User: The target is a bacterial dTDP-4-dehydrorhamnose 3,5-epimerase, and the binder is an antibody Fv.

Target sequence: MIKGVMLTPLSIVPVPEGDVLHAIRADSPGFRDFGEAYFSTVGHGRVKAWKRHRRMTLNIVVPVGEILFAIHDDREGSVSRGQTQSVILSRDNYRRLTVAPGLWMGFQGLEEGLNLLLNVADLMHDPAEADRLAPEAIAFDWETT

Starting design: VH: QVQLQESGPGLVKPSETLSLTCTVSGFSVSDYALHWVRQAPGKGLEWLGVIISSGRTYYNTPFTSRLTISVDTSKNQFSLKLSSVTAADTAVYYCARKDLVGGLHWGQGTLVTVSS VL: EIVLTQSPDFQSVTPKEKVTITCRASQSVDIFLHWYQQKPDQSPKLLIKHADTLESGIPSRFSGSGSGTDFTLTINSLEAEDAATYYCQQDQSRLLTFGQGTKLEIK

A model of the two together, with the target as the first chain:
């Protein structure tokens, strides 16, 4: 496991009128502070990669669809340097992914319908705080669809 | 309240298709990941595959060419078909539902014997 | 494929003893490891989920610990009804795997 990647099991509460999918609380593991929250989508087989936040902690859930996340550690001095880890999130494996600052992340939509993530970040968006690389700059075998 | 029950023939001839049905109650087959697991006599548990809530399937590698898992939402059932069986496929077959928090909830199991 | 290796394969135990069963994963499964008890001619029964969380209705003499690759199931003060085969199982991956099992018998 890459240091700074955490998965927290989450609850879905069945209700006849529609289920309640828990996301995050102020006392949840991985919560640091609230800066912003947003939804992002990704089409079937499509890849959004790679982004690295210098200071922001991400807390991600996938309430609809299925999304593969890839995390790559190239941090100097890290015991997990050079490692890439993948995680699949969906309501069938309902967990929150916490990603520490300094890690590269990309993700791929796996379902043919909507693939929707929620990110609850501890800082507001700042373009100067993030780095980007092209998908091919870090070797990873995305799923063939 | 949640119940899973396997049904199907207890005896299957070699080279034929093993076909089992899991009838569930207390939940909808369309809302959960649904698994098949088997256990040969005196042996450990072997995961076969899953059908997830979207209808996508994922199979354990040795079974990808022989295994089909499907769901019938109108009957609240899901099923297993394993083609070209041999004596090595003799086992107790379990259906299971993945718990939303983690782990599996199992049916009672049904013994299937492959014999001429 | 994530391989789970249990130890021991078999143990003959005396009632009231403390029993420890280990499960080692070939790569990290984080906390996503579960323990089952299976008695003869029965389906497996969930004991512990997420390494250390006791399932409702399971006696408190059962406990679990570990994360990453090394996990332990402990039975404090074994009872005769605890004679069974115990399995670990991971769902970190969508491809589930089980340990080979640990059989406990009463002396």
């Amino acid at each position: 496991m890459i240091k700074g990647v955490m998965l927290t099991p989450l609850s879905i509460v069945p209700v006849p009128e529609g289920d309640v999918l828990h996301a995050i609380r102020a006392d949840s593991p991985g919560f640091r502070d609230f800066g912003e929250a947003y939804f992002s989508t990704v089409g079937h087989g499509r890849v959004k990669a790679w982004k690295r936040h210098r200071r922001m902690t991400l807390n991600i859930v996938v309430p609809v669809g299925e999304i593969l996340f890839a995390i790559h550690d190239d941090r100097e001095g890290s015991v997990s340097r050079g490692q890439t880890q993948s995680v699949i999130l969906s309501r069938d494996n309902y967990r929150r992914l916490t990603v520490a600052p300094g890690l590269w992340m990309g993700f791929q939509g796996l379902e043919e319908g909507l693939n929707l993530l929620l990110n609850v970040a501890d800082l507001m968006h700042d373009p100067a705080e993030a780095d980007r690389l092209a998908p091919e700059a870090i070797a990873f075998d995305w799923e063939t669809t | 309240q949640v119940q899973l029950q396997e049904s199907g023939p207890g005896l299957v001839k070699p080279s034929e298709t093993l076909s089992l049905t899991c009838t569930v109650s207390g939940f909808s087959v369309s809302d959960y990941a649904l698994h098949w697991v088997r256990q040969a006599p005196g042996k450990g548990l072997e995961w076969l595959g899953v059908i997830i809530s979207s209808g996508r399937t994922y199979y354990n590698t040795p079974f990808t060419s022989r295994l089909t898992i499907s769901v019938d939402t109108s009957k609240n059932q899901f099923s297993l078909k394993l083609s070209s069986v041999t004596a090595a496929d003799t086992a107790v077959y379990y259906c299971a539902r993945k718990d939303l928090v983690g782990g599996l909830h199992w049916g009672q199991g049904t013994l299937v014997t492959v014999s001429s | 494929e994530i391989v789970l290796t249990q130890s021991p394969d078999f143990q003959s135990v005396t009632p009231k003893e403390k029993v420890t069963i280990t499960c080692r994963a070939s790569q990290s499964v984080d906390i996503f490891l579960h323990w089952y008890q299976q008695k003869p001619d029965q389906s497996p029964k969930l004991l512990i989920k997420h390494a250390d969380t006791l399932e409702s209705g399971i006696p408190s003499r059962f406990s679990g610990s570990g994360s990453g690759t090394d996990f332990t199931l402990t039975i404090n003060s074994l009872e005769a009804e605890d004679a069974a085969t115990y399995y670990c199982q991971q769902d970190q991956s969508r491809l589930l795997t089980f340990g080979q099992g640990t059989k406990l018998e009463i002396k």

What does the site look like?

Reply: It spans strands and loops, with nonpolar L7, P9 and I88, acidic E66, D92, E111 and E143, and basic R95. Target residues have no prefix, while H: and L: mark the antibody's heavy and light chains, each numbered sequentially. All structures and effects on binding here are computed, not measured.

User: True or false: L:H50Q makes the antibody a weaker binder.

Reply: True, it is predicted to become far weaker. L:H50, in CDR-L2, rests against P9, and with glutamine the antibody cannot be placed reliably. A flat ring may suit the proline better than a flexible amide does. The starting design remains the baseline.

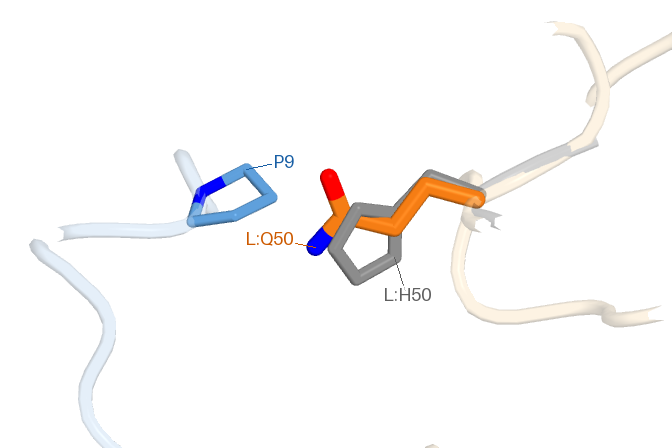
L:H50Q beside P9, overlaid on the baseline pose, with the old side chain gray, the new one orange and target residues blue. Dashes in these pictures mark polar contacts in a single prediction; the text counts only contacts that most of the models share.

User: Explain what H:A33N does to binding.

Reply: It severely impairs predicted binding and is dropped. H:A33, in CDR-H1, sits against D92. No dependable arrangement emerges with asparagine, perhaps because there is little room beyond a methyl group.

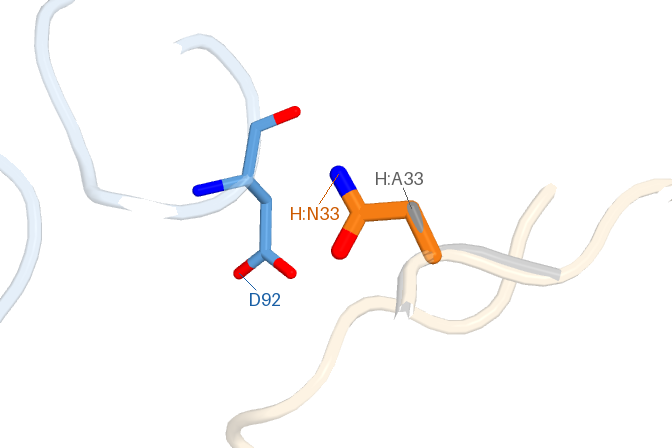
H:A33N beside D92, overlaid on the baseline pose.

User: Give a verdict on H:R56K: tighter, looser, or same binding?

Reply: Much looser, by prediction, so the baseline stands. H:R56, in CDR-H2, only grazes E66, L110 and E111, yet lysine leaves the complex uncertain. Those faint contacts do not explain the loss, though positive charge alone seems insufficient.

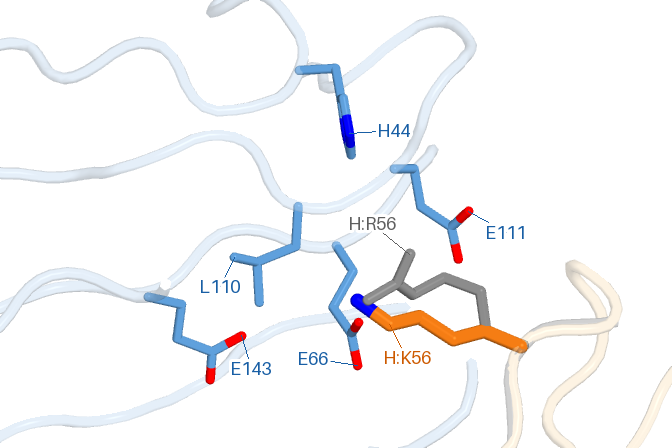
H:R56K near E66, L110 and E111, overlaid on the baseline pose.

User: True or false: H:D31N with L:S28M weakens binding.

Reply: False; predicted binding barely shifts, and neither change is kept. In CDR-H1, H:D31 brushes R91 and D92, and the asparagine brushes only R91. In CDR-L1, methionine turns a faint contact with M1 into packing, with no evident net benefit.

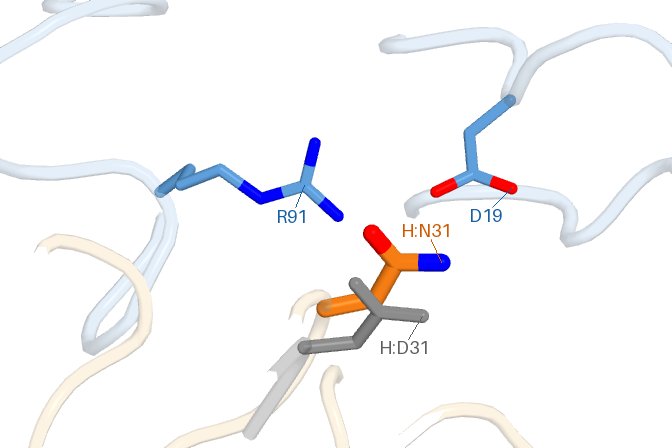
H:D31N with D19 and R91.

User: Explain what L:S93N does.

Reply: It enhances predicted binding and becomes the baseline. L:S93, in CDR-L3, has no consistent partner, whereas asparagine lightly touches I88 and R95. Elsewhere, H:I52 settles against D92, H:R56 meets E111, and L:Q92 gains a backbone hydrogen bond to R95. The benefit may therefore be indirect.

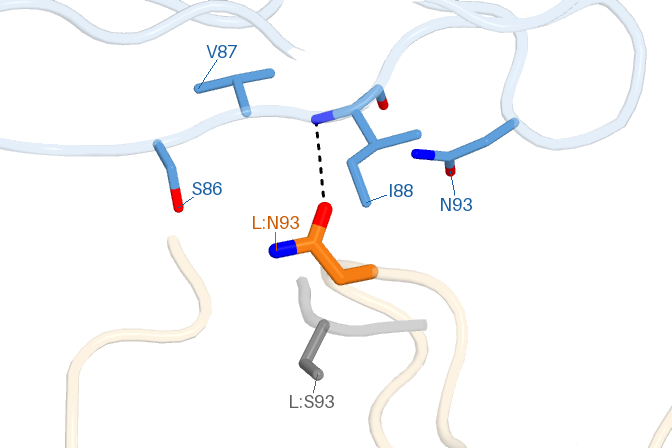
L:S93N with the target's S86, V87, I88 and N93.

User: Tighter, looser, or the same with H:S54R and H:V101P?

Reply: Tighter, in the prediction, and both are carried forward. In CDR-H2, serine's hydrogen bond to E111 gives way to arginine packing against that residue. In CDR-H3, valine only skims S11, while proline lies against P9. H:L100 adds packing with Y94, and H:K98 trades a hydrogen bond to the D92 backbone for one to N93. Arginine plausibly suits the acidic surroundings and proline may steady the loop, but their contributions cannot be separated.

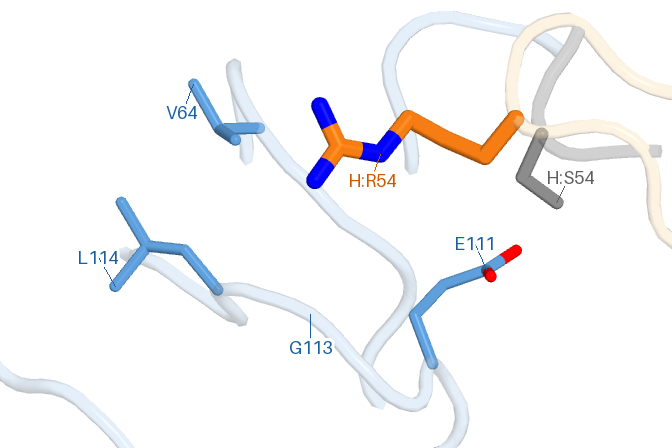
H:S54R with V64, E111, G113 and L114.

User: True or false: H:L100G with L:D91N makes a weaker binder.

Reply: True, it is modelled as weaker, and the baseline stays. Glycine gives up leucine's packing against I12 and Y94, leaving this CDR-H3 position only glancing contacts. In CDR-L3, asparagine loses the salt bridge and backbone hydrogen bond that L:D91 makes with R95. L:D30 also leaves M1, although H:P101 gains contact with N93 and Y94. Either change could be responsible.

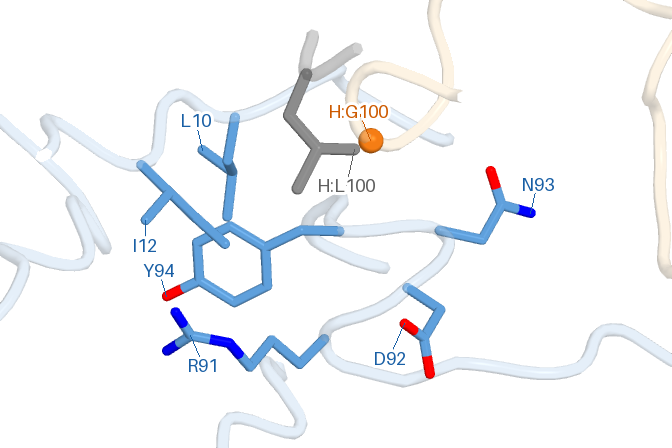
H:L100G with I12, D92, N93 and Y94.

User: Explain what H:R56K, L:Q92R and L:N93T do together.

Reply: They greatly impair computed binding and are discarded. In the baseline, H:R56 lies against E111, L:Q92 has a backbone hydrogen bond to R95, and L:N93 grazes I88 and the target's N93. The variant has no trustworthy placement. H:R56K, harmful alone earlier, is a suspect, but this round does not isolate it.

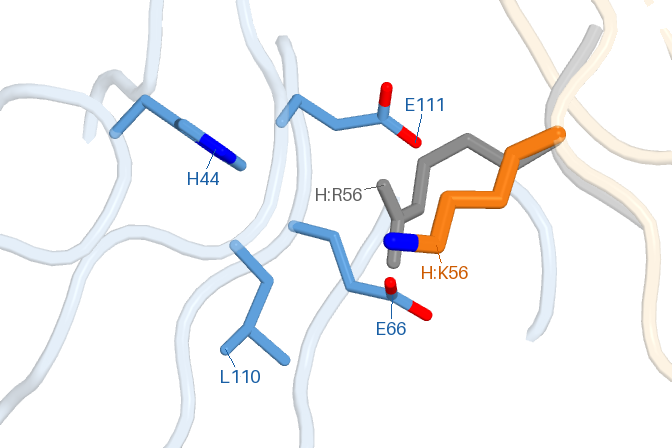
H:R56K near H44, E66, L110 and E111, overlaid on the baseline pose.

User: What is the verdict on H:S53K with L:F32E: tighter, looser, or the same?

Reply: Far looser, as predicted, so neither is kept. H:S53, in CDR-H2, hydrogen bonds to D92 through backbone and side chain, while L:F32, in CDR-L1, covers L7, P9 and R95. The variant finds no convincing fit. Lysine may crowd D92, or glutamate may be a poor match for the nonpolar patch.

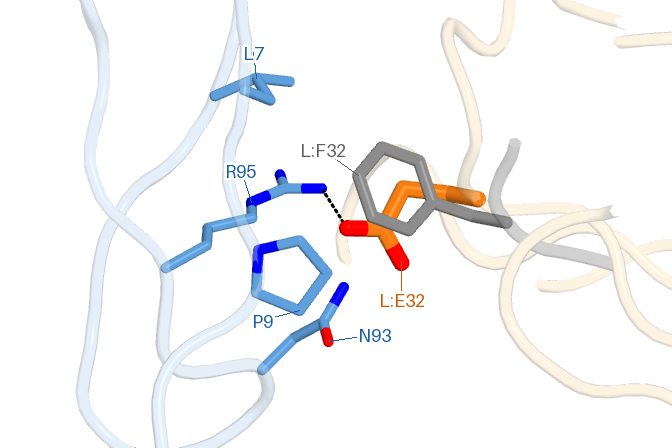
L:F32E with L7, P9, N93 and R95.

User: True or false: H:A33E weakens binding.

Reply: True, predicted binding becomes much weaker, and alanine stays. H:A33 both touches D92 and makes a backbone hydrogen bond to it, whereas the glutamate variant cannot be positioned reliably. Charge repulsion may contribute, but neutral asparagine also fares badly, so size is the likelier shared cause.

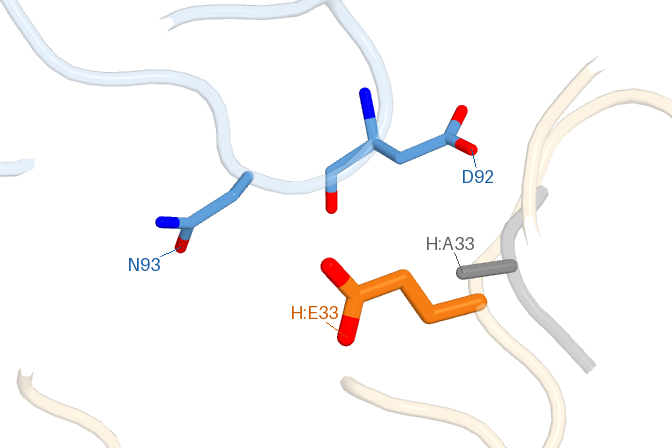
H:A33E with D92 and N93.

User: Explain what the reversal L:N93S does.

Reply: It leaves predicted binding about unchanged, and the baseline keeps asparagine. Serine loses only light contacts with I88 and the target's N93. Asparagine's earlier advantage apparently depends on the surrounding sequence, which now includes H:R54 and H:P101.

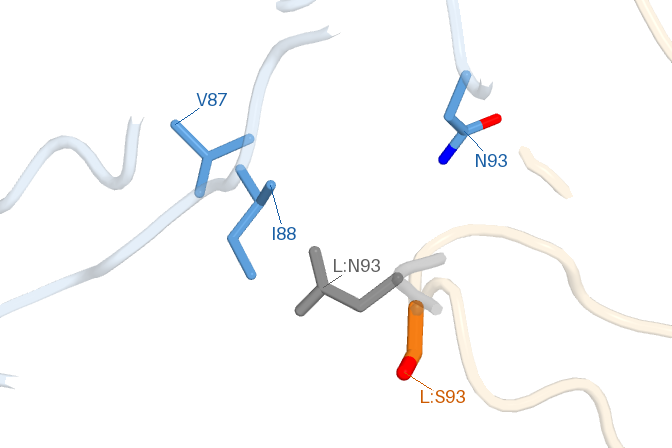
L:N93S with the target's V87, I88 and N93.

User: Give a verdict on H:I52N, H:K98Q and L:D91N together: tighter, looser, or the same?

Reply: Tighter, by prediction, and all three enter the baseline. H:N52, in CDR-H2, lies against D92 as isoleucine does. In CDR-H3, H:Q98 only brushes D92 and loses lysine's hydrogen bond to N93, but removes a positive charge near R95. L:N91 gives up the salt bridge to R95 while keeping the backbone hydrogen bond. Meanwhile, H:R54 gains salt bridges to E66, D92 and E111. Less repulsion and better charge pairing may explain the gain, though no single change can be credited.

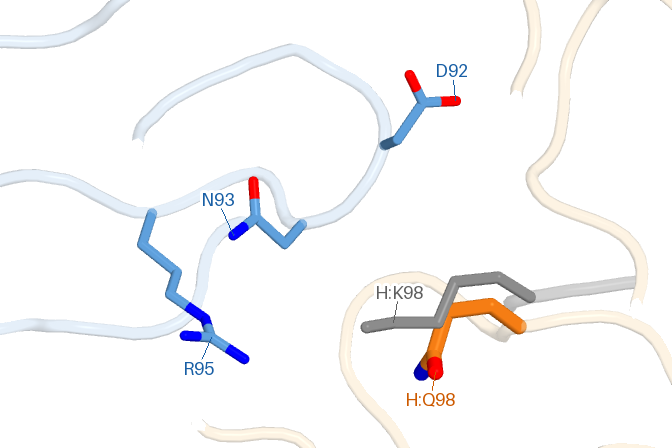
H:K98Q with D92, N93 and R95.

User: True or false: H:L100G alone makes this baseline a weaker binder.

Reply: False, it is predicted to become stronger, and glycine is kept. Leucine's packing against I12, N93 and Y94 shrinks to light contact with D92 and N93. However, H:Q98 gains a hydrogen bond to the D92 backbone, and H:P101 exchanges L10 and S11 for N93 and R95, while H:N52 loses its packing with D92. Glycine may let the loop settle differently. The earlier loss with H:L100G and L:D91N occurs with H:I52 and H:K98 still present, so context appears to matter.

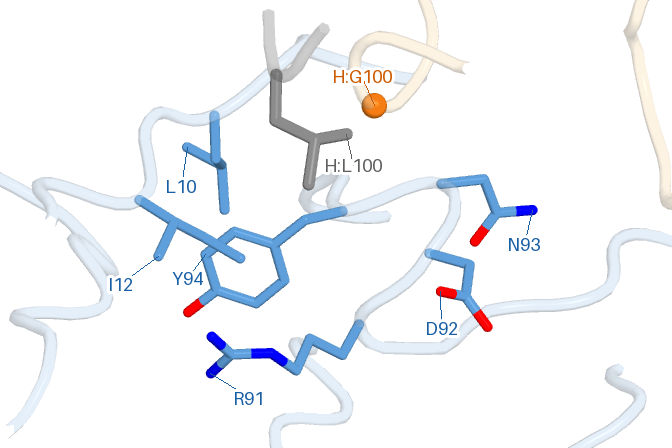
H:L100G with L10, I12 and the stretch from R91 to Y94.

User: Explain what H:P101R does to binding.

Reply: It sharply impairs modelled binding and is rejected. Proline nestles among P9, N93, Y94 and R95, whereas arginine only skims L10, S11 and N93. The antibody shifts, losing the H:R56 salt bridge to E111, the H:Q98 hydrogen bond to D92 and the L:N93 packing against I88. A long, charged side chain probably cannot fit where the compact ring does.

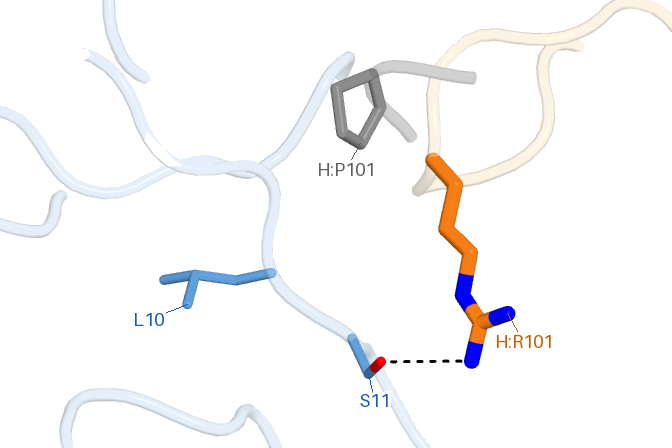
H:P101R with L10 and S11, the baseline antibody overlaid on the new pose.

User: And H:P101Y: tighter, looser, or the same?

Reply: Much looser, in the prediction, so proline stays. Its contacts with P9, N93, Y94 and R95 give way to a complex with no well-defined arrangement. As with arginine, excess bulk or the loss of proline's backbone constraint could be the cause.

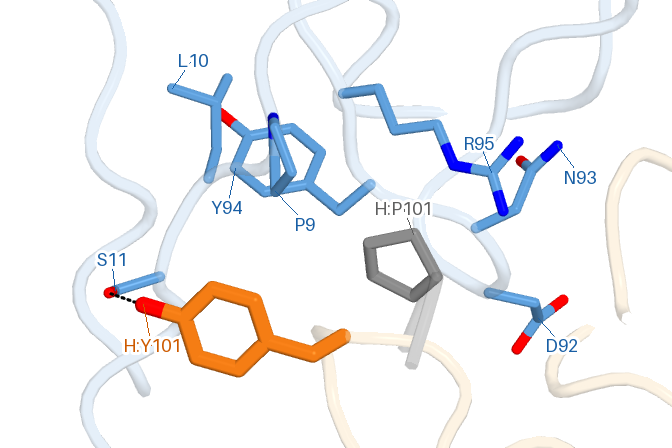
H:P101Y near P9, N93, Y94 and R95, overlaid on the baseline pose.

User: Which design comes out best, and what does this target want from a binder?

Reply: The best carries H:I52N, H:S54R, H:K98Q, H:L100G, H:V101P, L:D91N and L:S93N. It is predicted to bind far better than the start, with a confidently modelled interface.

Final design: VH: QVQLQESGPGLVKPSETLSLTCTVSGFSVSDYALHWVRQAPGKGLEWLGVINSRGRTYYNTPFTSRLTISVDTSKNQFSLKLSSVTAADTAVYYCARQDGPGGLHWGQGTLVTVSS VL: EIVLTQSPDFQSVTPKEKVTITCRASQSVDIFLHWYQQKPDQSPKLLIKHADTLESGIPSRFSGSGSGTDFTLTINSLEAEDAATYYCQQNQNRLLTFGQGTKLEIK

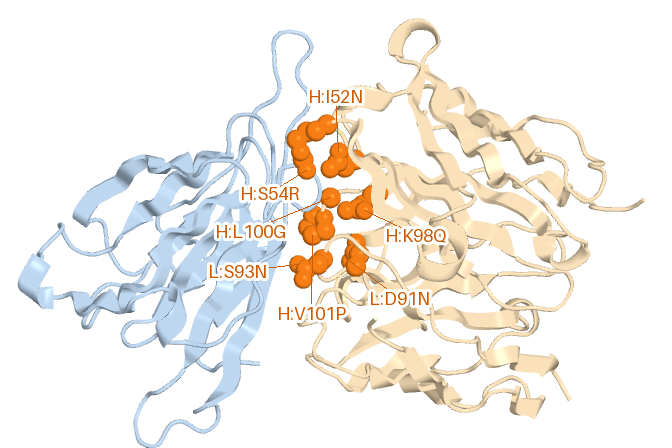
The whole final complex, with the target pale blue, the binder pale orange and side chains that differ from the start as orange spheres.

The predictions favor small residues and hydrogen bonding around D92: H:A33 and H:S53 hold it closely, while neutral H:Q98 bonds to its backbone. For the acidic patch they favor arginines, with H:R54 pairing with E66, D92 and E111, H:R56 with E111, and L:R94 with E66 and E143.

Around P9 they favor rings, namely L:F32, L:H50 and compact H:P101, with glycine at H:100 once the surrounding changes are in place. R95 is held by packing and a backbone hydrogen bond from L:Q92, and appears not to need a salt bridge. L:N93 bonds to the I88 backbone, although its value varies with context.

The predictions argue against larger side chains at H:33 or H:101, lysine at H:56, glutamine at L:50, and the pairing of H:S53K with L:F32E.